Mutating an antibody Fv against a DUF5082 domain-containing protein

The target sequence: MLSKYYPEIMKIQLREFKRLSKAHEKAIERLMKMNEPDNMQSHTTQRYWQTHNKIEQCEKEMRTIIEELNELEKRFHWLDNLHQERFHFLTKDEELFKKITGLMDIYK

The starting antibody: VH: QVQLQQPGAELVKPGASVKLSCKASGYFFTYRAMHWVKQRPGRGLEWIGRIEPGDGDTAYNEKFKSKATLQVDKPSSTAYMQLSSLTSEDSAVYYCARSFRGPNSPIDYWGQGTTLTVSS VL: QAVVTQESALTTSPGETVTLTCRSSTGAITESSALNWVQEKPDHLFTGLIGGVSYRFPGVPARFSGSLIGDKAALTITGGQTEDEAIYFCALTHNSLGVFGGGTKLTVL

A model of the two together, with the target as the first chain:
């Protein structure tokens, strides 16, 4: 019974994290382009600092999801192996899975 | 909240090496750069170098290339600076400071510094 | 070698406006320069104030502003307060290498 609900909770969190991860990557790419030495971008532009703040907000929300996933794992730690197998199969996105599990280990 | 935690003080002997630490929290460590800065009374601030935790890329002030080595440990979100062949000229406060990635990004957060005393 | 030059000391009074300047030996400071301003208060308390020429970091009081005056960067404190007594550093990045100015000691009497 718990194992059935655990994948559903994870799916909701994974969908939100994927959305944030894409927004984060786009904002980083945009900022790096503005920050190139040869582009002579002004750090005073509203667009530069709005992009910077978007990155910070995405990371804050992504960290919150990682903390929630770590809390779920603690609460259901006796299901660790089952959780890993279901998480892997349910997402079908190997790169996202590796990113999330890596961050979960860092922010345990 | 962003925090950069440094030990308050280190006491070492001349000729030795020391490895200063900077524990980062409150942000994604690999998406930012870490700078190291030296402060001595009356000498202002001297930029030592920068490390990119994501790929380990470094840039050094030429004055410090033979003195300082910058490293990171990504799993612990910790930056390190090793100072070698210590002399009394190395006695100073050493700060870690964060910026966004890339060479032109301004520093936005500072650690409180480690006071290094090199004394026999 | 790039050298960043600042006034060594300035004195002001509460409520007055004071302007600190920052000059680079490598040429004029422009809107595209990788510049920032940092405040040092007692016990080595460093706080970022301005990123680039004029972007005030979140949480920095509105009385702090950055600008260009001719070839120099400027930090203006409009209506200075006693807690603004500090050392102010200008930092530049040139060819991916950071350089700090000597710092301006601001005294508020």
């Amino acid at each position: 019974m718990l194992s059935k609900y655990y994948p559903e909770i994870m799916k909701i969190q994974l969908r939100e994290f994927k959305r944030l991860s894409k927004a984060h990557e786009k904002a980083i790419e945009r900022l790096m382009k503005m920050n190139e030495p040869d582009n002579m971008q002004s750090h005073t532009t509203q667009r530069y600092w709005q992009t910077h703040n978007k990155i910070e907000q995405c990371e804050k929300e992504m960290r919150t999801i990682i903390e929630e996933l770590n809390e779920l794992e603690k609460r259901f730690h006796w299901l660790d192996n089952l959780h890993q197998e279901r998480f892997h199969f349910l997402t079908k996105d190997e790169e996202l899975f590796k990113k999330i599990t890596g961050l979960m280990d860092i922010y345990k | 909240q962003v925090q950069l935690q440094q030990p308050g003080a280190e006491l070492v002997k001349p000729g030795a090496s020391v490895k200063l630490s900077c524990k980062a929290s409150g942000y994604f460590f690999t998406y930012r750069a870490m700078h190291w800065v030296k402060q001595r009374p009356g000498r202002g601030l001297e930029w030592i170098g920068r490390i990119e935790p994501g790929d380990g890329d470094t840039a050094y002030n030429e004055k410090f290339k033979s003195k300082a080595t910058l490293q990171v440990d990504k799993p612990s979100s910790t930056a390190y600076m090793q100072l070698s062949s210590l002399t009394s000229e190395d006695s100073a406060v050493y700060y870690c400071a964060r910026s966004f990635r890339g060479p032109n990004s301004p520093i936005d957060y500072w650690g409180q510094g480690t006071t290094l005393t090199v004394s026999s | 070698q790039a050298v960043v030059t600042q006034e060594s000391a300035l004195t002001t009074s509460p409520g007055e406006t004071v302007t600190l300047t920052c000059r680079s030996s490598t040429g004029a400071i422009t809107e595209s320069s990788a510049l920032n301003w940092v405040q040092e208060k007692p016990d080595h308390l460093f706080t970022g104030l301005i990123g680039g020429v004029s972007y005030r970091f979140p949480g920095v009081p509105a009385r702090f502003s950055g600008s260009l005056i001719g070839d120099k960067a400027a930090l203006t404190i409009t209506g200075g307060q006693t807690e603004d007594e500090a050392i102010y550093f200008c930092a530049l990045t040139h060819n991916s290498l950071g350089v700090f100015g000597g710092g301006t000691k601001l005294t508020v009497l």

The site was mostly helical, with a loop carrying target P37, M40 and Q41. Initially, heavy-chain F28 lay against target E59, M62, R63, L103 and Y107, heavy-chain R32 and R98 paired with acidic residues, and light-chain Y55 and F57 rested on target W49. Numbering runs sequentially along each chain, without an antibody numbering scheme.

All structures and binding outcomes here were computed, and none was measured. Each step was made on, and compared with, the baseline, meaning the best design up to that point.

Light-chain S32Y, in CDR-L1, was predicted to be tolerated, with essentially no change. Serine and tyrosine both leaned on target M40, so the ring found no new partner. The baseline kept serine.

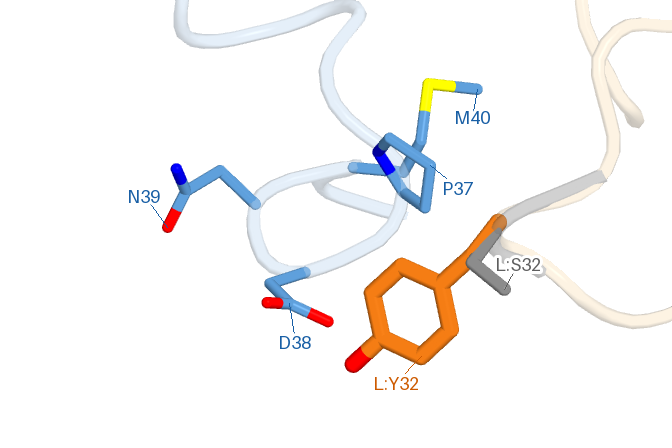
Light-chain S32Y near target P37 and M40, with the old binder overlaid on the new pose (old side chain gray, new orange, target residues blue). The close-ups each come from a single predicted structure, whose polar contacts are dashed; the text follows the consensus of the predictions, so the two can differ.

Light-chain E31S, also in CDR-L1, left predicted affinity about level and was not kept. The glutamate had only grazed target Q41 through T44, and serine grazed S42 and T44. The charge apparently contributed little in this pose.

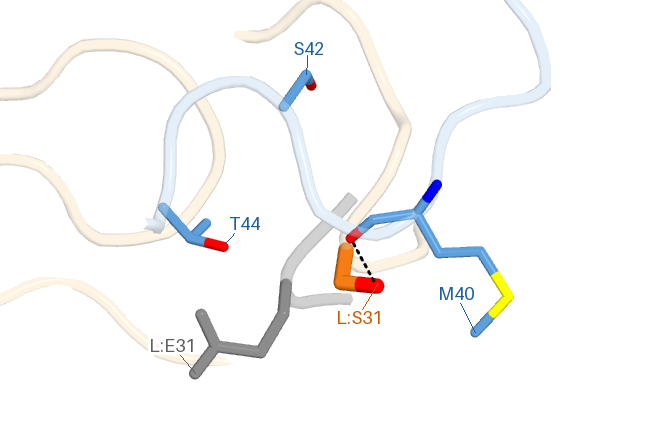
Light-chain E31S with target M40, S42 and T44.

Heavy-chain G26A, in CDR-H1, was predicted to be harmless but brought no gain. Both residues merely brushed target R63, and glycine stayed.

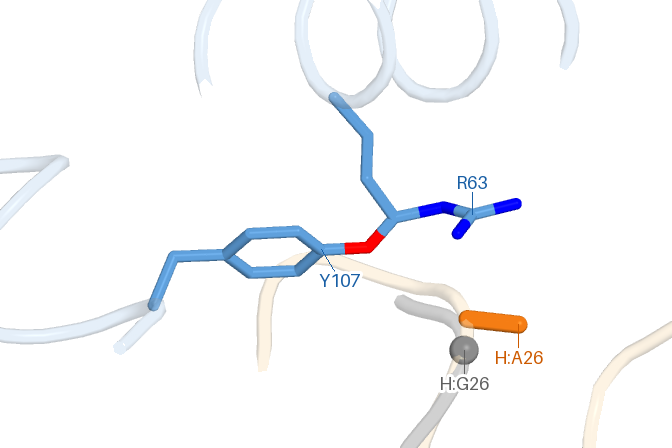
Heavy-chain G26A with target R63 and Y107.

Heavy-chain R32K, in CDR-H1, was predicted to weaken binding and was dropped. Lysine kept the salt bridges to target E56 and E59, but heavy-chain F100 lost target I28. Arginine's longer reach and flat, branched tip may have held the surrounding geometry in a way that charge alone could not.

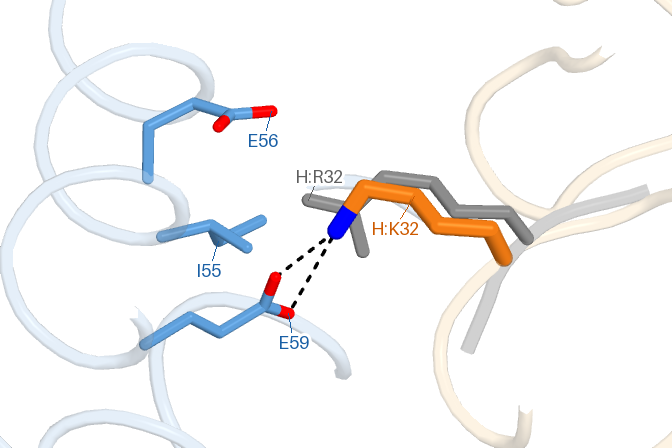
Heavy-chain R32K with target I55, E56 and E59.

Light-chain Y55M, in CDR-L2, was predicted to be advantageous and became the baseline. Tyrosine had rested on target W49, whereas methionine reached H43 and Y48. Heavy-chain N104 and light-chain S32 picked up target P37, and light-chain E31 met Q41. In exchange, the heavy chain lost R98's salt bridge to target E56, R101's backbone hydrogen bond to N35 and P106's contact with W49. The flexible side chain plausibly let the antibody settle toward the target loop.

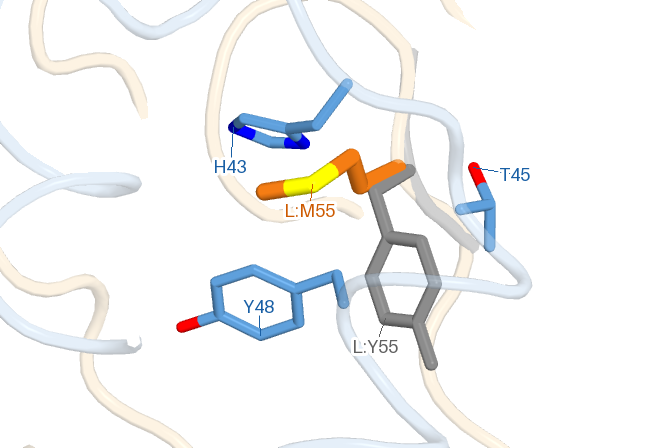
Light-chain Y55M with target H43, T45 and Y48, the old binder overlaid on the new pose.

With heavy-chain N104M, in CDR-H3, predicted affinity fell, so asparagine stayed. The position traded target P37 for N35 and M40. Some contacts appeared, including the heavy-chain R98 salt bridge, but heavy-chain F100 left target I28 and M32 for H52, and light-chain E31 lost Q41. The longer side chain may have displaced its neighbors.

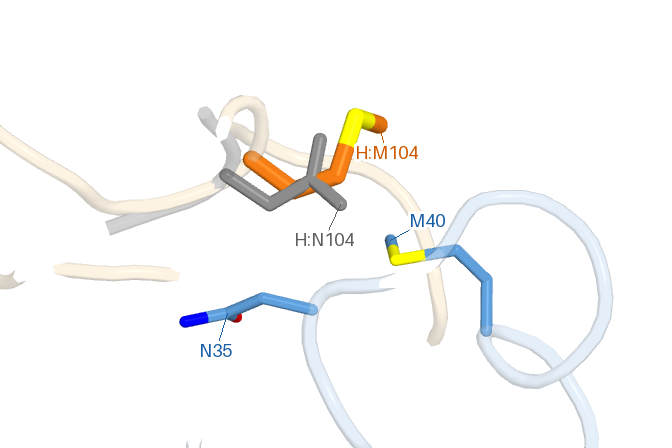
Heavy-chain N104M with target N35 and M40, the old binder overlaid on the new pose.

Light-chain S33L + F57L was predicted to be harmful and was discarded. S33, in CDR-L1, had skimmed target M40, and F57, in CDR-L2, had lain against W49. Neither leucine held a lasting contact, and heavy-chain F100 exchanged target M32 for H52. Losing the ring against tryptophan was a plausible cost, but the mutations were not separated.

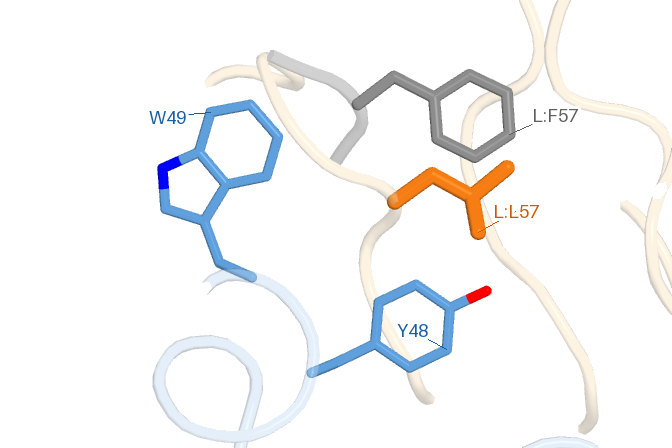
Light-chain F57L with target Y48 and W49.

Light-chain G52N, in CDR-L2, was predicted to strengthen binding and was carried forward. Glycine had no lasting partner, while asparagine hydrogen-bonded to target N35 and nestled against M40. Light-chain S32 also gained a hydrogen bond to the target P37 backbone, and light-chain M55 reached W49. A small amide seemed well suited to filling this gap, since it can both donate and accept hydrogen bonds.

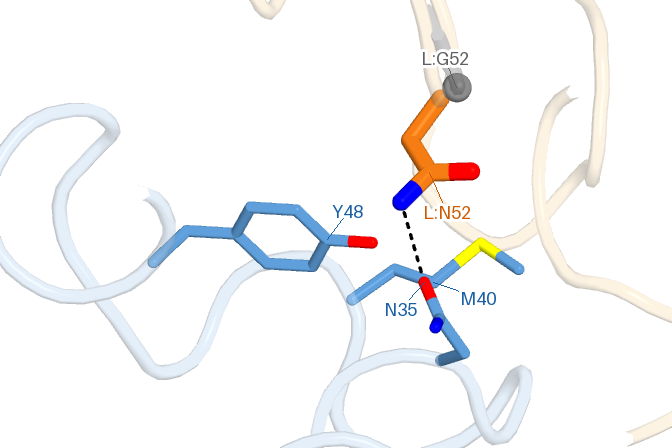
Light-chain G52N with target N35, M40 and Y48.

Heavy-chain F28Y, in CDR-H1, was predicted to be severely damaging and was rejected. Phenylalanine had sat among target E59, M62, R63, L103 and Y107, with a backbone hydrogen bond to E59. The tyrosine variant could not be placed reliably, so its contacts were unknown. The largely nonpolar pocket may have had neither room nor a partner for the hydroxyl.

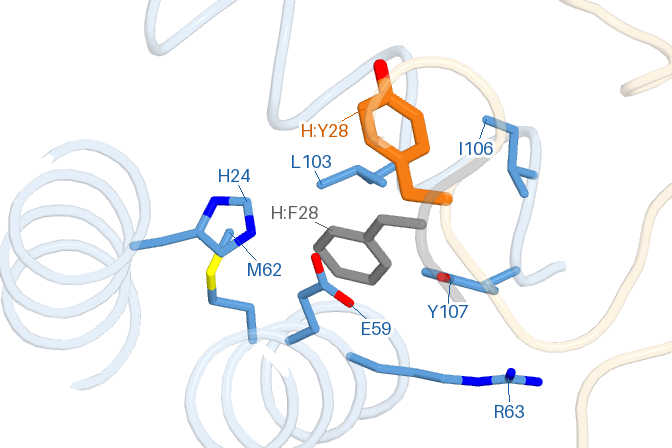
Heavy-chain F28Y with target E59, M62, R63, L103 and Y107.

For heavy-chain Y31F + light-chain S32I, predicted affinity was much lower, and the baseline stood. Y31, in CDR-H1, had touched target H24 and I28 and hydrogen-bonded to K99. Phenylalanine kept only H24 and shifted toward E59 and M62. Isoleucine gave up serine's hold on target P37, hydrogen bond included, for M40 and Q41. Heavy-chain F28 also lost its backbone bond, and heavy-chain F100 left target I28 and M32 for H52. Both mutations removed a hydroxyl, so neither could be singled out.

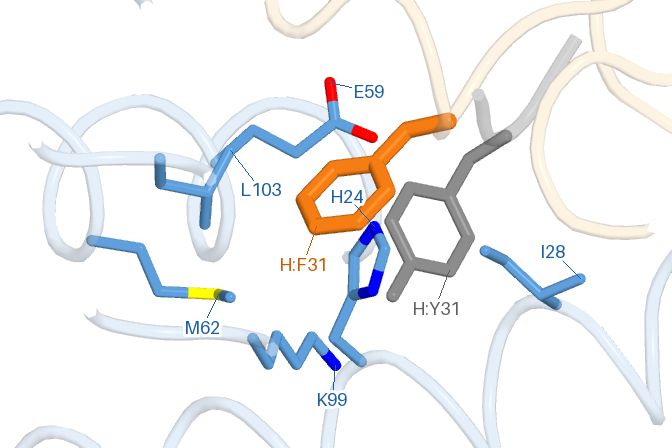
Heavy-chain Y31F with target H24, I28, E59, M62 and K99.

Heavy-chain F100N + light-chain S32N was predicted to be helpful and became the baseline. F100, in CDR-H3, had covered target I28, L31, M32 and I55, and asparagine retained only L31. However, heavy-chain R101 moved onto target I28 and heavy-chain N104 onto N35. Light-chain N32 stayed against target P37 without serine's hydrogen bond. Removing the ring may have let CDR-H3 reseat, but the contacts did not clearly explain the gain, and the credit belonged to the pair.

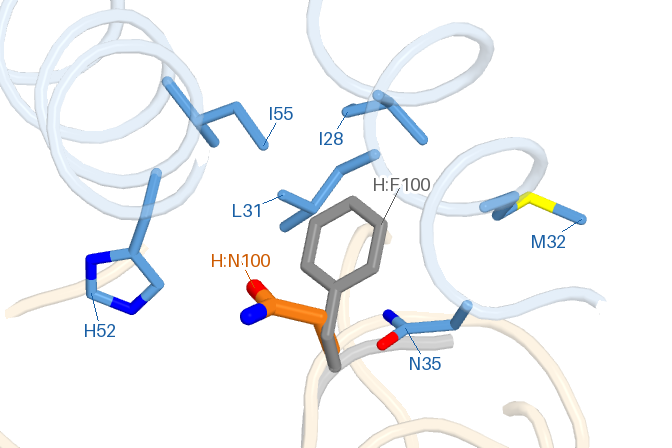
Heavy-chain F100N with target I28, L31, M32 and I55.

Light-chain F57I lowered predicted affinity and was not kept. Isoleucine still touched target W49, but heavy-chain R101 lost I28 and light-chain N32 slid from P37 to Q41. New hydrogen bonds from heavy-chain N100 to target Y48 and from heavy-chain N104 to the N35 backbone did not compensate. As the earlier leucine variant suggested, a flat ring probably suited the tryptophan better than a branched side chain.

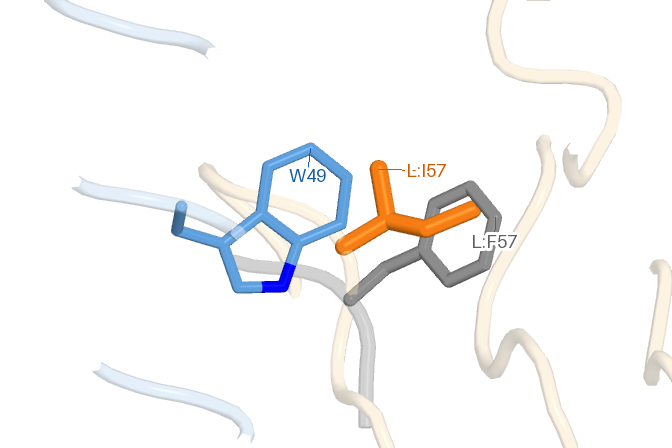
Light-chain F57I with target W49.

The reversion light-chain N52G was predicted to weaken binding sharply, so asparagine remained. Its contacts with target N35 and M40 vanished, light-chain E31 let go of Q41, and heavy-chain R101 lost I28. Heavy-chain N100 and N104 found new contacts, to little avail. Tested in both directions, this asparagine looked like an anchor beside the target loop.

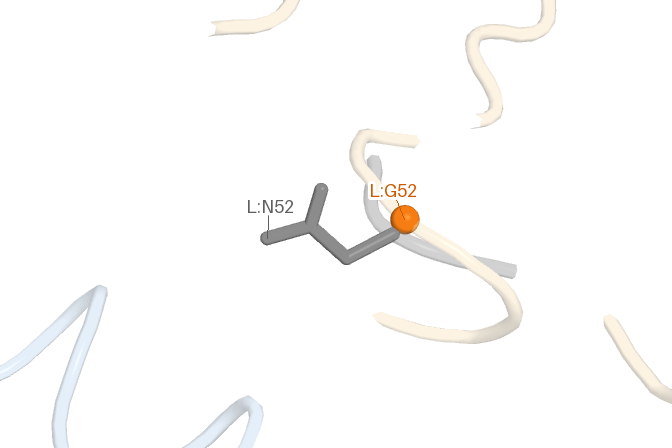
Light-chain N52G, the old binder overlaid on the new pose, with no target residue near enough to draw.

Light-chain L97R, in CDR-L3, was predicted to be neutral. Neither residue engaged the target consistently, so the added charge had no evident partner, and leucine stayed.

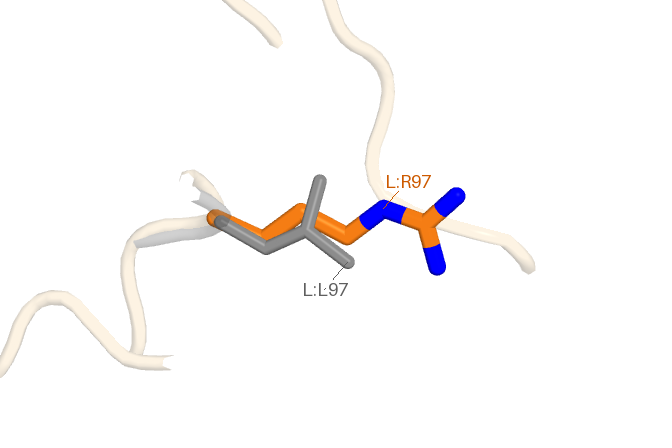
Light-chain L97R, with no target residue near enough to draw.

Heavy-chain R32K, repeated on the newer baseline, was predicted to be very harmful and was rejected. Arginine had paired with target E59 alone, and lysine paired with both E56 and E59. Heavy-chain N104 gained a bond to the target N35 backbone, but heavy-chain F28 lost its backbone bond to E59 and heavy-chain R101 lost I28. Once more, geometry seemed to matter beyond the salt bridges themselves.

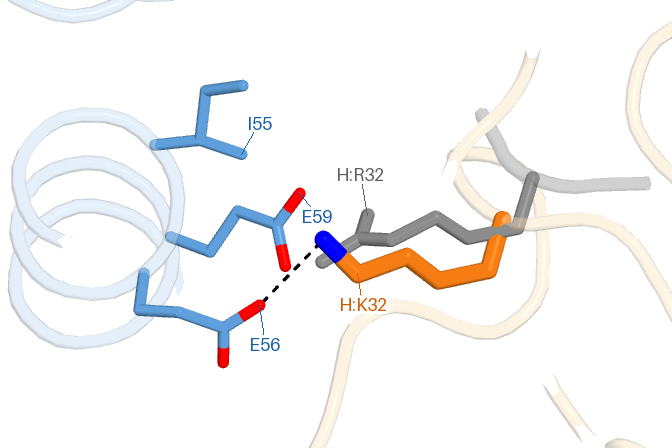
Heavy-chain R32K with target I55, E56 and E59.

With heavy-chain F28W + G102M, predicted affinity fell steeply, and both were dropped. F28 had occupied its pocket, while G102, in CDR-H3, had only brushed target M32. The variant gave no trustworthy binding mode. Crowding at position 28 would fit the tyrosine result, though replacing a flexible loop glycine could also have been responsible.

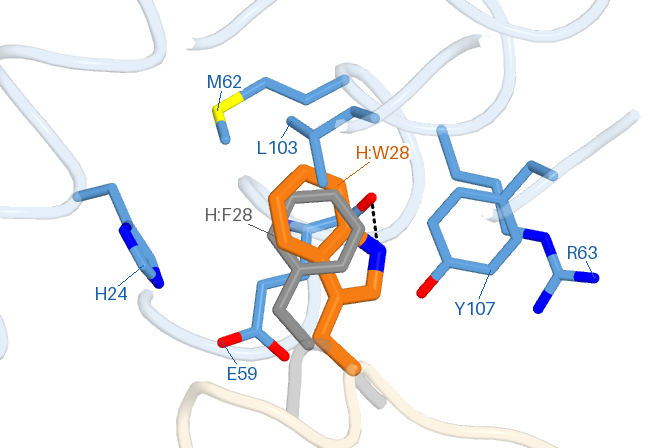
Heavy-chain F28W with target E59, M62, R63, L103 and Y107.

Light-chain G98A, in CDR-L3, made no appreciable difference to predicted affinity. Neither residue had a stable target partner, and glycine stayed.

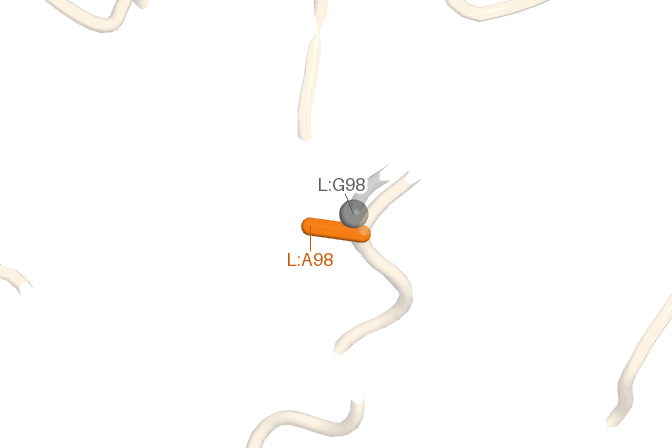
Light-chain G98A, with no target residue near enough to draw.

The best design carried heavy-chain F100N and light-chain S32N + G52N + Y55M. Its predicted affinity was much higher than at the start, and its interface was modelled with confidence.

The final sequence: VH: QVQLQQPGAELVKPGASVKLSCKASGYFFTYRAMHWVKQRPGRGLEWIGRIEPGDGDTAYNEKFKSKATLQVDKPSSTAYMQLSSLTSEDSAVYYCARSNRGPNSPIDYWGQGTTLTVSS VL: QAVVTQESALTTSPGETVTLTCRSSTGAITENSALNWVQEKPDHLFTGLIGNVSMRFPGVPARFSGSLIGDKAALTITGGQTEDEAIYFCALTHNSLGVFGGGTKLTVL

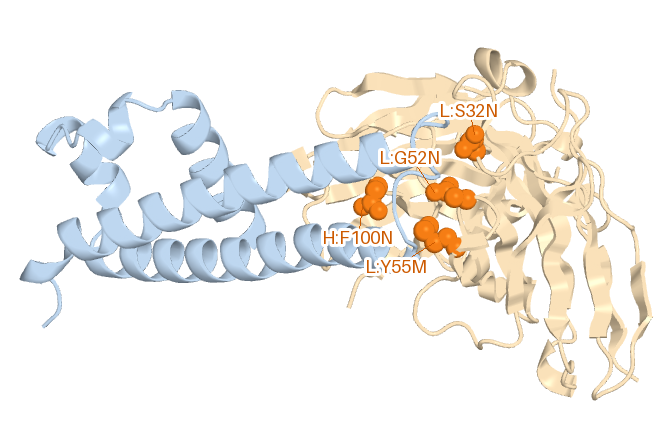
The final complex, with the target pale blue, the binder pale orange and side chains that differ from the start as orange spheres.

On the heavy chain, the predictions favored phenylalanine at 28 in the pocket around target M62, L103 and Y107, and arginine at 32 facing E59. The best model also had heavy-chain Y31 hydrogen-bonded to target K99, heavy-chain R98 paired with E56, and heavy-chain R101 lying across I28 and M32. Asparagine was preferred to methionine at heavy-chain 104, and asparagine at heavy-chain 100 was favored together with another at light-chain 32.

On the light chain, they favored asparagine at 52 for target N35 and M40, flexible methionine at 55 against T45, Y48 and W49, and an aromatic ring at 57 on W49. They argued against enlarging heavy-chain F28, replacing heavy-chain R32 with lysine, putting branched aliphatic residues at light-chain 57, or removing the light-chain N52 side chain. The mutations tried at the fringe, heavy-chain 26 and light-chain 31, 97 and 98, offered no predicted gain.